# Editing a nanobody against RNA pyrophosphohydrolase

The surface this nanobody covers on RNA pyrophosphohydrolase is built from several loops, parts of neighbouring strands and a few helical residues, and it mixes charged side chains with nonpolar ones. A structure prediction model generated every structure and binding outcome described here, so none is a measurement.

Target sequence: MIDTDGYRPNVGIIICNKLGQVLWAKRYGQHSWQFPQGGIKSGETPEQAMYRELYEEVGLKADHVKILASTRYWLRYKLPKRLIRWDSPEPICIGQKQRWFLLQLIADDEQITFDACGHPEFDDWRWVTYWYPVRQVVQFKCEVYRKALKEFSTPTFALMKSNSEKKREKRYRRTPNYKKNT

Starting nanobody: QVQLQESGGGLVQAGESLRLSCAASGGTISKYNTGWFRQAPGKEREFVASINAEDGSTYAMDFVKGRFTISRDNSKNTLYLQMNSLKPEDTAVYYCAALDVFSDKWRPESIEYWGQGTQVTVSS

Here is the predicted structure of the unmutated complex.
Amino acid sequence: MIDTDGYRPNVGIIICNKLGQVLWAKRYGQHSWQFPQGGIKSGETPEQAMYRELYEEVGLKADHVKILASTRYWLRYKLPKRLIRWDSPEPICIGQKQRWFLLQLIADDEQITFDACGHPEFDDWRWVTYWYPVRQVVQFKCEVYRKALKEFSTPTFALMKSNSEKKREKRYRRTPNYKKNT
Amino acid sequence: QVQLQESGGGLVQAGESLRLSCAASGGTISKYNTGWFRQAPGKEREFVASINAEDGSTYAMDFVKGRFTISRDNSKNTLYLQMNSLKPEDTAVYYCAALDVFSDKWRPESIEYWGQGTQVTVSS
């Protein structure tokens, strides 16, 4: 389902916690890490695709998360020229266009699982600081990540401020609020 | 349309080696994430190993890690699976698969192109 400009529609998912950290996932059997993402199927809205990919990739259902924000416009990135399949039947895909969603995890971290739909897409995950993914993702996705995280920084910061006000007790020294994995 | 043609299967004794080949036509194999699946009798196809199109990095599932090595030769437009120390449980039909470069979903329903399969039989 490639549009007239050569872009395949896709969704990206940023999952945050009350500390303003974001879920960073290791691609199954690979050295690279990324946010969950996936293609929008024919007949799906971006939100429908987001919930389907959320379940397929990280095992989370709609009642495990709260939508904090979504991007208003498509964020586009191009493939490296060497990967463009110019000899394929038209239309030729030159990149992806993504709608991004910011979700708060409101269930326990133990709900995150990679085997919900057969072969896992990821094999590890961790909470990372908010801007860390921009410096770590593959170069041709970096600008899209930066734009999405910039747009989502305001609602994420507001969540952190609210949590900070409720959690003024200093229990924080030794109790990590995060992930699992070995 | 990309067409994938496997070869190199056969009957071998446990502990022996085989090298599978997958020749591609109608497209350039290095522009896809590519890999191997296998299907034992009465079981579903399962992912075995892959090569990433972006950086050429390889992966093999734990049940074959250290024994199977995936590789490709772009000049021959061919993907390989070197299978060493074969065990009877490796007996299966082996399929070459091409996956969209945007996808990392190594599941049968996500595969863009399949080969026809080649039988590997490992006798004890």
């Amino acid at each position: 389902m490639i549009d007239t400009d050569g872009y395949r529609p896709n969704v990206g998912i940023i999952i945050c916690n009350k500390l303003g950290q974001v879920l960073w996932a290791k691609r199954y059997g690979q050295h690279s890490w990324q946010f969950p993402q996936g293609g929008i199927k024919s007949g799906e809205t971006p939100e429908q695709a987001m919930y389907r990919e959320l379940y397929e990739e990280v095992g989370l259902k709609a009642d495990h998360v709260k939508i904090l924000a979504s991007t208003r416009y498509w964020l586009r990135y191009k493939l490296p020229k060497r990967l463009i399949r110019w000899d394929s039947p038209e239309p030729i895909c030159i990149g992806q266009k993504q709608r991004w969603f910011l979700l708060q995890l409101i269930a326990d971290d133990e709900q995150i699982t990679f085997d919900a739909c057969g072969h896992p897409e990821f094999d590890d995950w961790r909470w990372v600081t908010y801007w860390y993914p921009v410096r770590q993702v593959v170069q041709f996705k970096c600008e899209v990540y930066r734009k999405a995280l910039k747009e989502f920084s305001t609602p994420t910061f507001a969540l952190m401020k609210s949590n900070s006000e409720k959690k003024r007790e200093k229990r924080y020294r030794r109790t990590p609020n995060y992930k699992k994995n070995t | 349309q990309v067409q994938l043609q496997e070869s190199g299967g056969g009957l071998v004794q446990a502990g022996e080696s085989l090298r599978l080949s997958c020749a591609a036509s109608g497209g350039t194999i290095s522009k896809y994430n590519t890999g191997w699946f296998r299907q034992a009798p009465g079981k579903e196809r399962e992912f075995v190993a892959s090569i990433n199109a972006e950086d050429g990095s390889t992966y093999a599932m734990d049940f074959v890690k250290g024994r199977f090595t995936i590789s490709r030769d772009n000049s021959k437009n061919t993907l390989y699976l070197q299978m060493n120390s074969l065990k009877p449980e490796d007996t299966a039909v082996y399929y070459c698969a091409a996956l969209d470069v945007f996808s990392d979903k190594w599941r049968p329903e996500s595969i863009e192109y399949w080969g026809q399969g080649t039988q590997v039989t490992v006798s004890s």

Residues are numbered sequentially along each chain, not by an antibody scheme. Every edit is in the binder, and each mutant is built on and compared with the incumbent, the best design so far.

## F102->E

Binder F102, in CDR3, lies against target Y77, L79, C93, G95 and Q96. What happens when glutamate replaces it?

Computed binding stays about level, and the starting design remains the incumbent. E102 loses C93 and G95 but hydrogen-bonds to target Y77 and Q96 and forms a salt bridge with K141. These polar gains plausibly offset the lost packing.

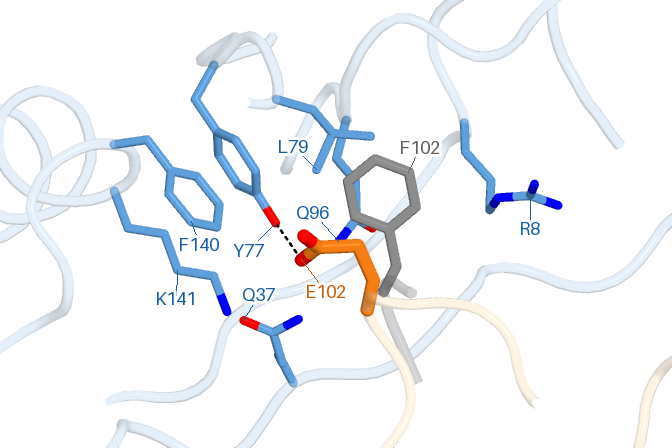
F102->E near target Y77, Q96 and K141, with the old side chain gray, the new one orange and target residues blue. The close-ups each come from a single predicted structure, whose polar contacts are dashed; a bond that most other predictions lack is treated as absent in the text.

## T28->S + R107->Q

Binder T28 grazes target D87, while R107 rests on target H119 and pairs with E121. How do serine and glutamine compare?

The prediction hardly moves, so neither edit is kept. S28 has no stable contact, and Q107 hydrogen-bonds to target E121 and the backbone of H119 and P120. The arginine's charge appears replaceable.

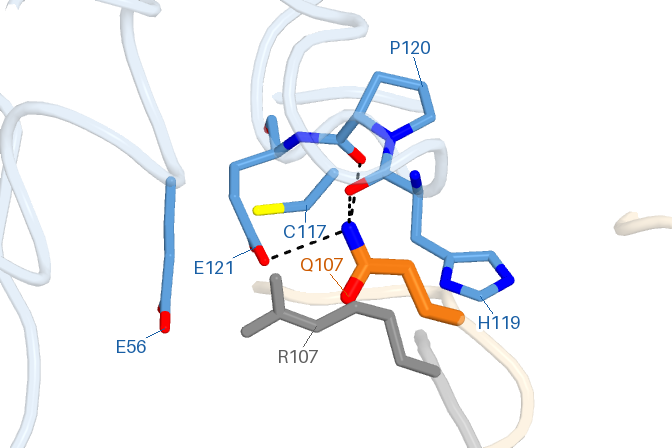
R107->Q beside target H119, P120 and E121.

## Y32->R + F102->E

Binder Y32, in CDR1, packs against and hydrogen-bonds to target R85, and F102 occupies the patch around target Y77 and L79. What follows from charging both?

This mutant is a far poorer predicted binder and is dropped. It cannot be placed on the target with confidence. Since F102->E alone was neutral, suspicion falls on R32, which could repel target R85, although the combination may also matter.

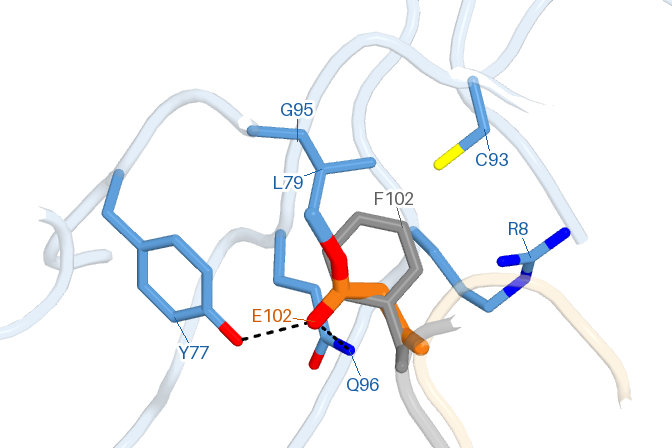
F102->E with target Y77, L79, C93, G95 and Q96.

## E54->L

Binder E54, in CDR2, forms a salt bridge with target R27, touches F140 and bonds through its backbone to R82. What does leucine do here?

Computed binding is essentially unchanged, and the incumbent stays. L54 keeps the backbone bond and packs against target L83 and F140, apparently an even trade for the salt bridge.

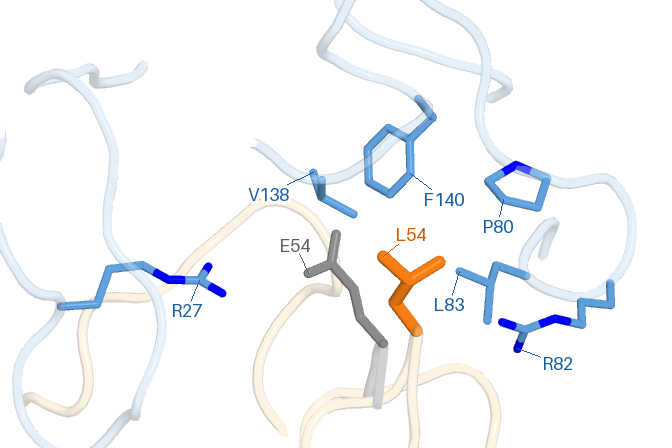
E54->L among target R27, R82, L83 and F140.

## N52->D + E54->Y

Binder N52 hydrogen-bonds to target Q30, and E54 contacts target R27, R82 and F140. How do aspartate and tyrosine fare?

The pair comes out ahead in the prediction and becomes the incumbent. D52 only brushes target R27 and Q30, while Y54 retains the R82 bond and spreads across target P80, L83, V138 and F140. A broad ring may cover this nonpolar patch better than leucine, though the two edits are not tested apart.

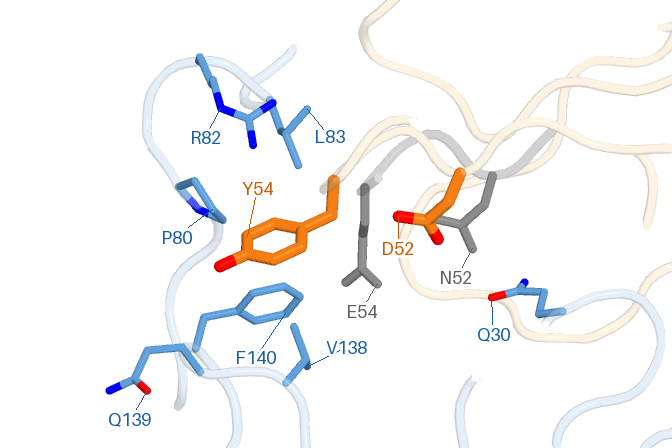
N52->D + E54->Y with target Q30, P80, L83, V138 and F140.

## Y54->Q + T58->Q

Binder Y54 covers the patch around target L83 and F140, and the backbone of T58 bonds to target H31. What if both become glutamine?

Computed binding goes down sharply, and the mutant is discarded. Q54 misses target P80 and V138, Q58 makes no lasting contact, and binder F47 and S50 lose their hold on target Y28 and G29. Either edit could be loosening this side of the interface.

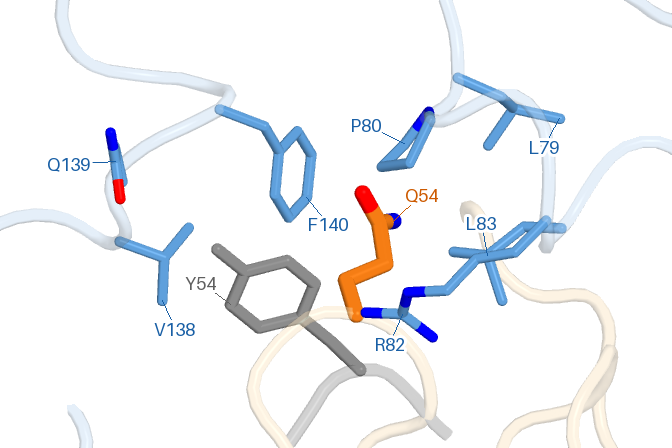
Y54->Q near target P80, L83, V138 and F140.

## S30->G + Y54->K

Binder S30 lightly touches target L83, which Y54 also contacts along with P80, V138 and F140. What do glycine and lysine bring?

The mutant falls far behind in the prediction and is not kept. G30 still skims L83, but K54 gives up P80 and V138, and the same contacts of binder F47 and S50 vanish. The repeated pattern points toward loss of the ring, although glycine's flexibility may contribute.

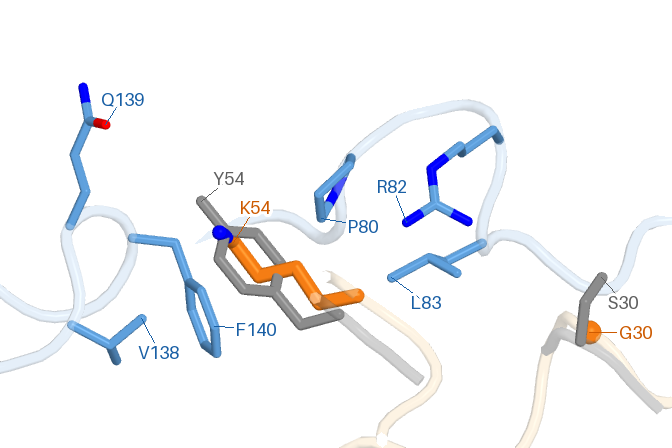
S30->G + Y54->K with target P80, R82, L83, V138 and F140.

## R107->Y + E112->L

In the incumbent, binder R107 rests on target H119 and pairs with E56 and E121, while binder E112 pairs with target R85. How does an uncharged pair perform?

It makes a poorer predicted binder, so the incumbent holds. Y107 packs against target Y28, H119 and P120 and adds backbone bonds, but L112 merely grazes target E90. Binder Y32 also loses its hydrogen bond to R85, and F47 and M61 leave target Y28. The missing R85 salt bridge or crowding by the new ring could be responsible.

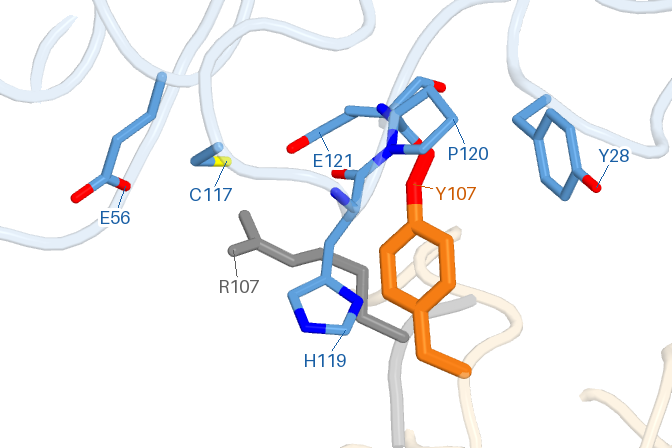
R107->Y beside target Y28, H119, P120 and E121.

## Y32->F + R107->S

Binder Y32 both packs against and hydrogen-bonds to target R85, and R107 reaches target E56, H119 and E121. What comes of trimming both side chains?

Computed binding goes up, and both edits are carried forward. F32 still lies against R85, while S107 touches only H119, which binder K105 now also contacts. Several salt bridges disappear, so the contacts do not readily explain the gain, and neither edit can claim it alone.

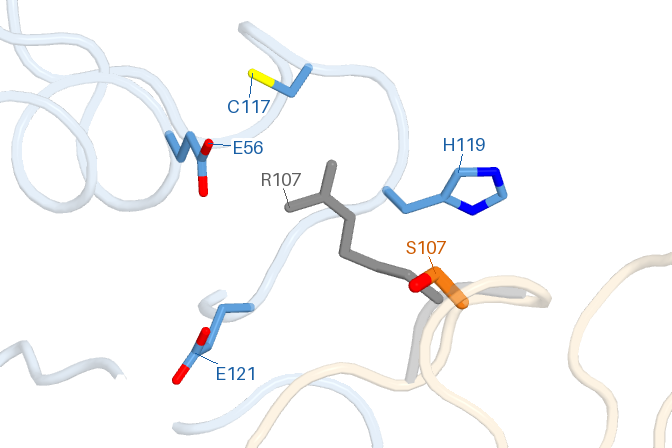
R107->S near target E56, H119 and E121.

## S57->D

Binder S57, in CDR2, has no persistent contact with the target. What does aspartate change?

The mutant is a better predicted binder and takes over as incumbent. D57 hydrogen-bonds to target H31. A carboxylate reaches farther than a serine hydroxyl and suits a histidine partner, which probably accounts for the gain.

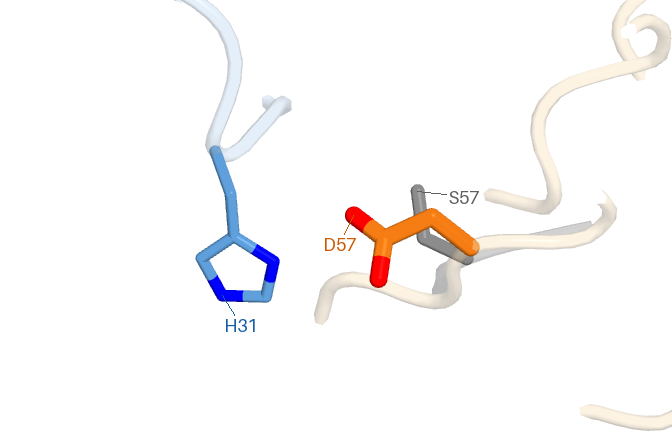
S57->D next to target H31.

## Y54->F + F102->L

Binder Y54 sits on target P80, L83, V138 and F140, and F102 on the patch running from target Y77 to Q96. How do phenylalanine and leucine compare?

The two designs are about even in the prediction, and the incumbent remains. F54 trades target V138 for L79, and L102 keeps all its predecessor's partners except C93. Nonpolar coverage largely survives, suggesting that neither the hydroxyl at 54 nor the ring at 102 is essential.

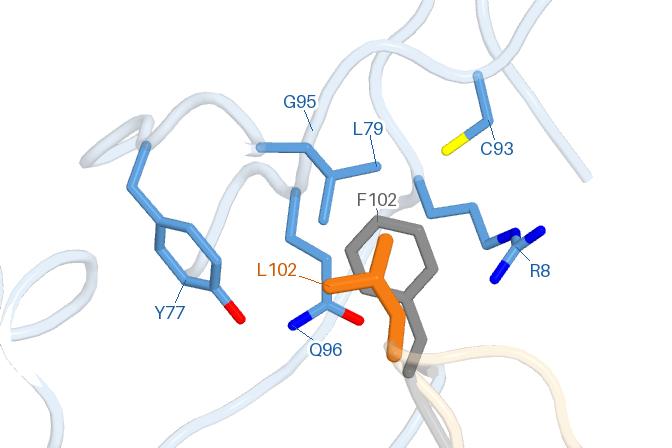
F102->L among target Y77, L79, C93, G95 and Q96.

## Y59->H + E109->D

Binder Y59 lies along target G29, Q30 and H31, while E109 just reaches target H119. What is the effect of histidine and aspartate?

Computed binding drops steeply, and both edits are rejected. H59 loses H31, and D109 has no regular partner. Binder D57 also loses its bond to H31, and F47 and S50 release target G29. Tyrosine may brace this whole loop contact, though D109 cannot be ruled out.

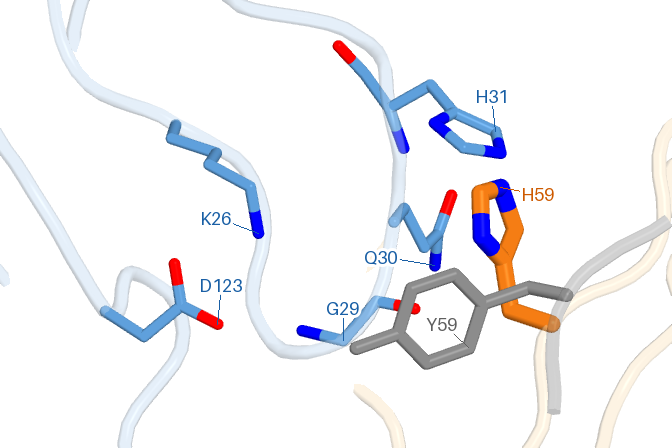
Y59->H alongside target G29, Q30 and H31.

## S50->H + T58->Y

Binder S50 hydrogen-bonds to the backbone of target G29, and T58 uses its own backbone to bond to target H31. What happens with rings at both positions?

The result is a much poorer predicted binder, which is set aside. H50 and Y58 only skim target Q30 and G29, respectively, and binder W106 leaves target Y28. The bulk probably obstructs close approach to this loop, and a new salt bridge from binder D52 to target R27 does not compensate.

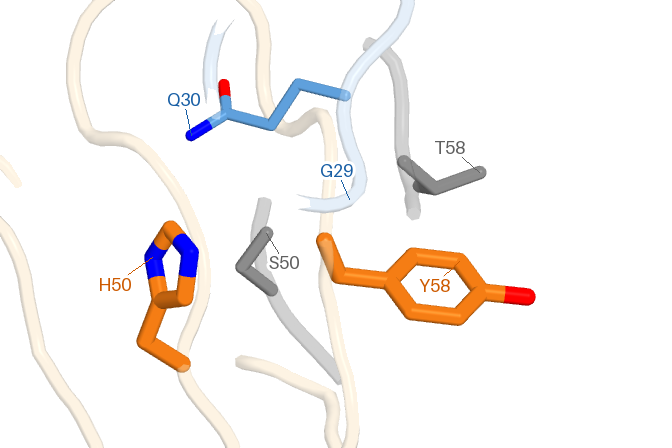
S50->H + T58->Y near target G29 and Q30.

## F102->Y

Binder F102 still contacts target Y77, L79, C93, G95 and Q96. What does an added hydroxyl do?

Computed binding barely shifts, leaving the incumbent in place. Y102 exchanges target Y77 for R8 and bonds to the backbone of I94 and G95. Those bonds may only repay the cost of taking the hydroxyl out of water.

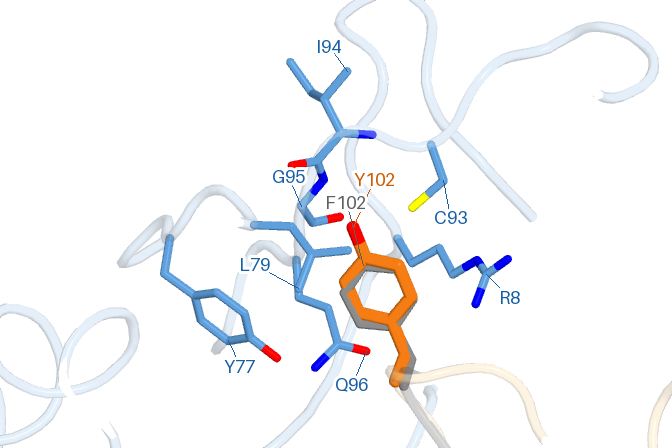
F102->Y with target R8, Y77, I94 and G95.

## K31->A + T58->S

Binder K31 packs against target L83 and R85 and bonds to the backbone of I84, while T58 bonds to target H31. How do shorter side chains fare?

This mutant comes out behind in the prediction and is not adopted. A31 keeps L83 and R85 but loses the I84 bond, and S58 makes only faint contact with H31. Either missing hydrogen bond could explain the decline.

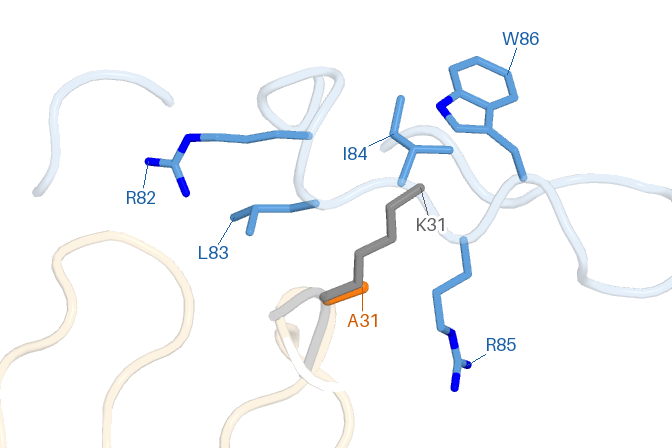
K31->A beside target L83, I84 and R85.

## What this target wants from a binder

The best design carries Y32->F + N52->D + E54->Y + S57->D + R107->S. It is a far better predicted binder than the start, with a confidently modelled interface.

Final nanobody: QVQLQESGGGLVQAGESLRLSCAASGGTISKFNTGWFRQAPGKEREFVASIDAYDGDTYAMDFVKGRFTISRDNSKNTLYLQMNSLKPEDTAVYYCAALDVFSDKWSPESIEYWGQGTQVTVSS

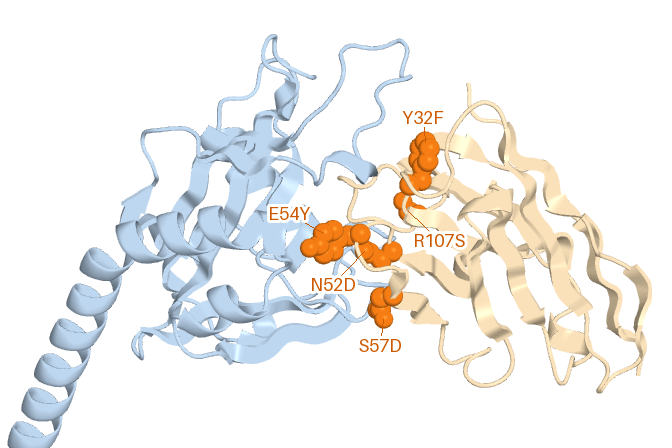
The final complex, with the target pale blue, the binder pale orange and the side chains that differ from the start as orange spheres.

The predictions favor an aromatic ring at binder position 54, over target P80, L83 and F140. Against the target loop from Y28 to H31, they favor a small serine at binder 50, aspartate at 57, threonine at 58 and tyrosine at 59, supported by framework F47 and M61. Of these, only D57 is tested alone.

Around target R85, the favored arrangement is binder K31, an uncharged ring at 32, and the acids D100 and E112. Binder D100 and D104 also pair with target R8 and R27, respectively, but are never varied. Binder 102 is permissive, accepting phenylalanine, tyrosine, leucine or glutamate, and 107 needs no positive charge.

Judging from paired edits, the predictions advise against arginine at binder 32, glutamine or lysine at 54, bulk at 50 and 58, and giving up the contacts made by K31, T58, Y59 or E112.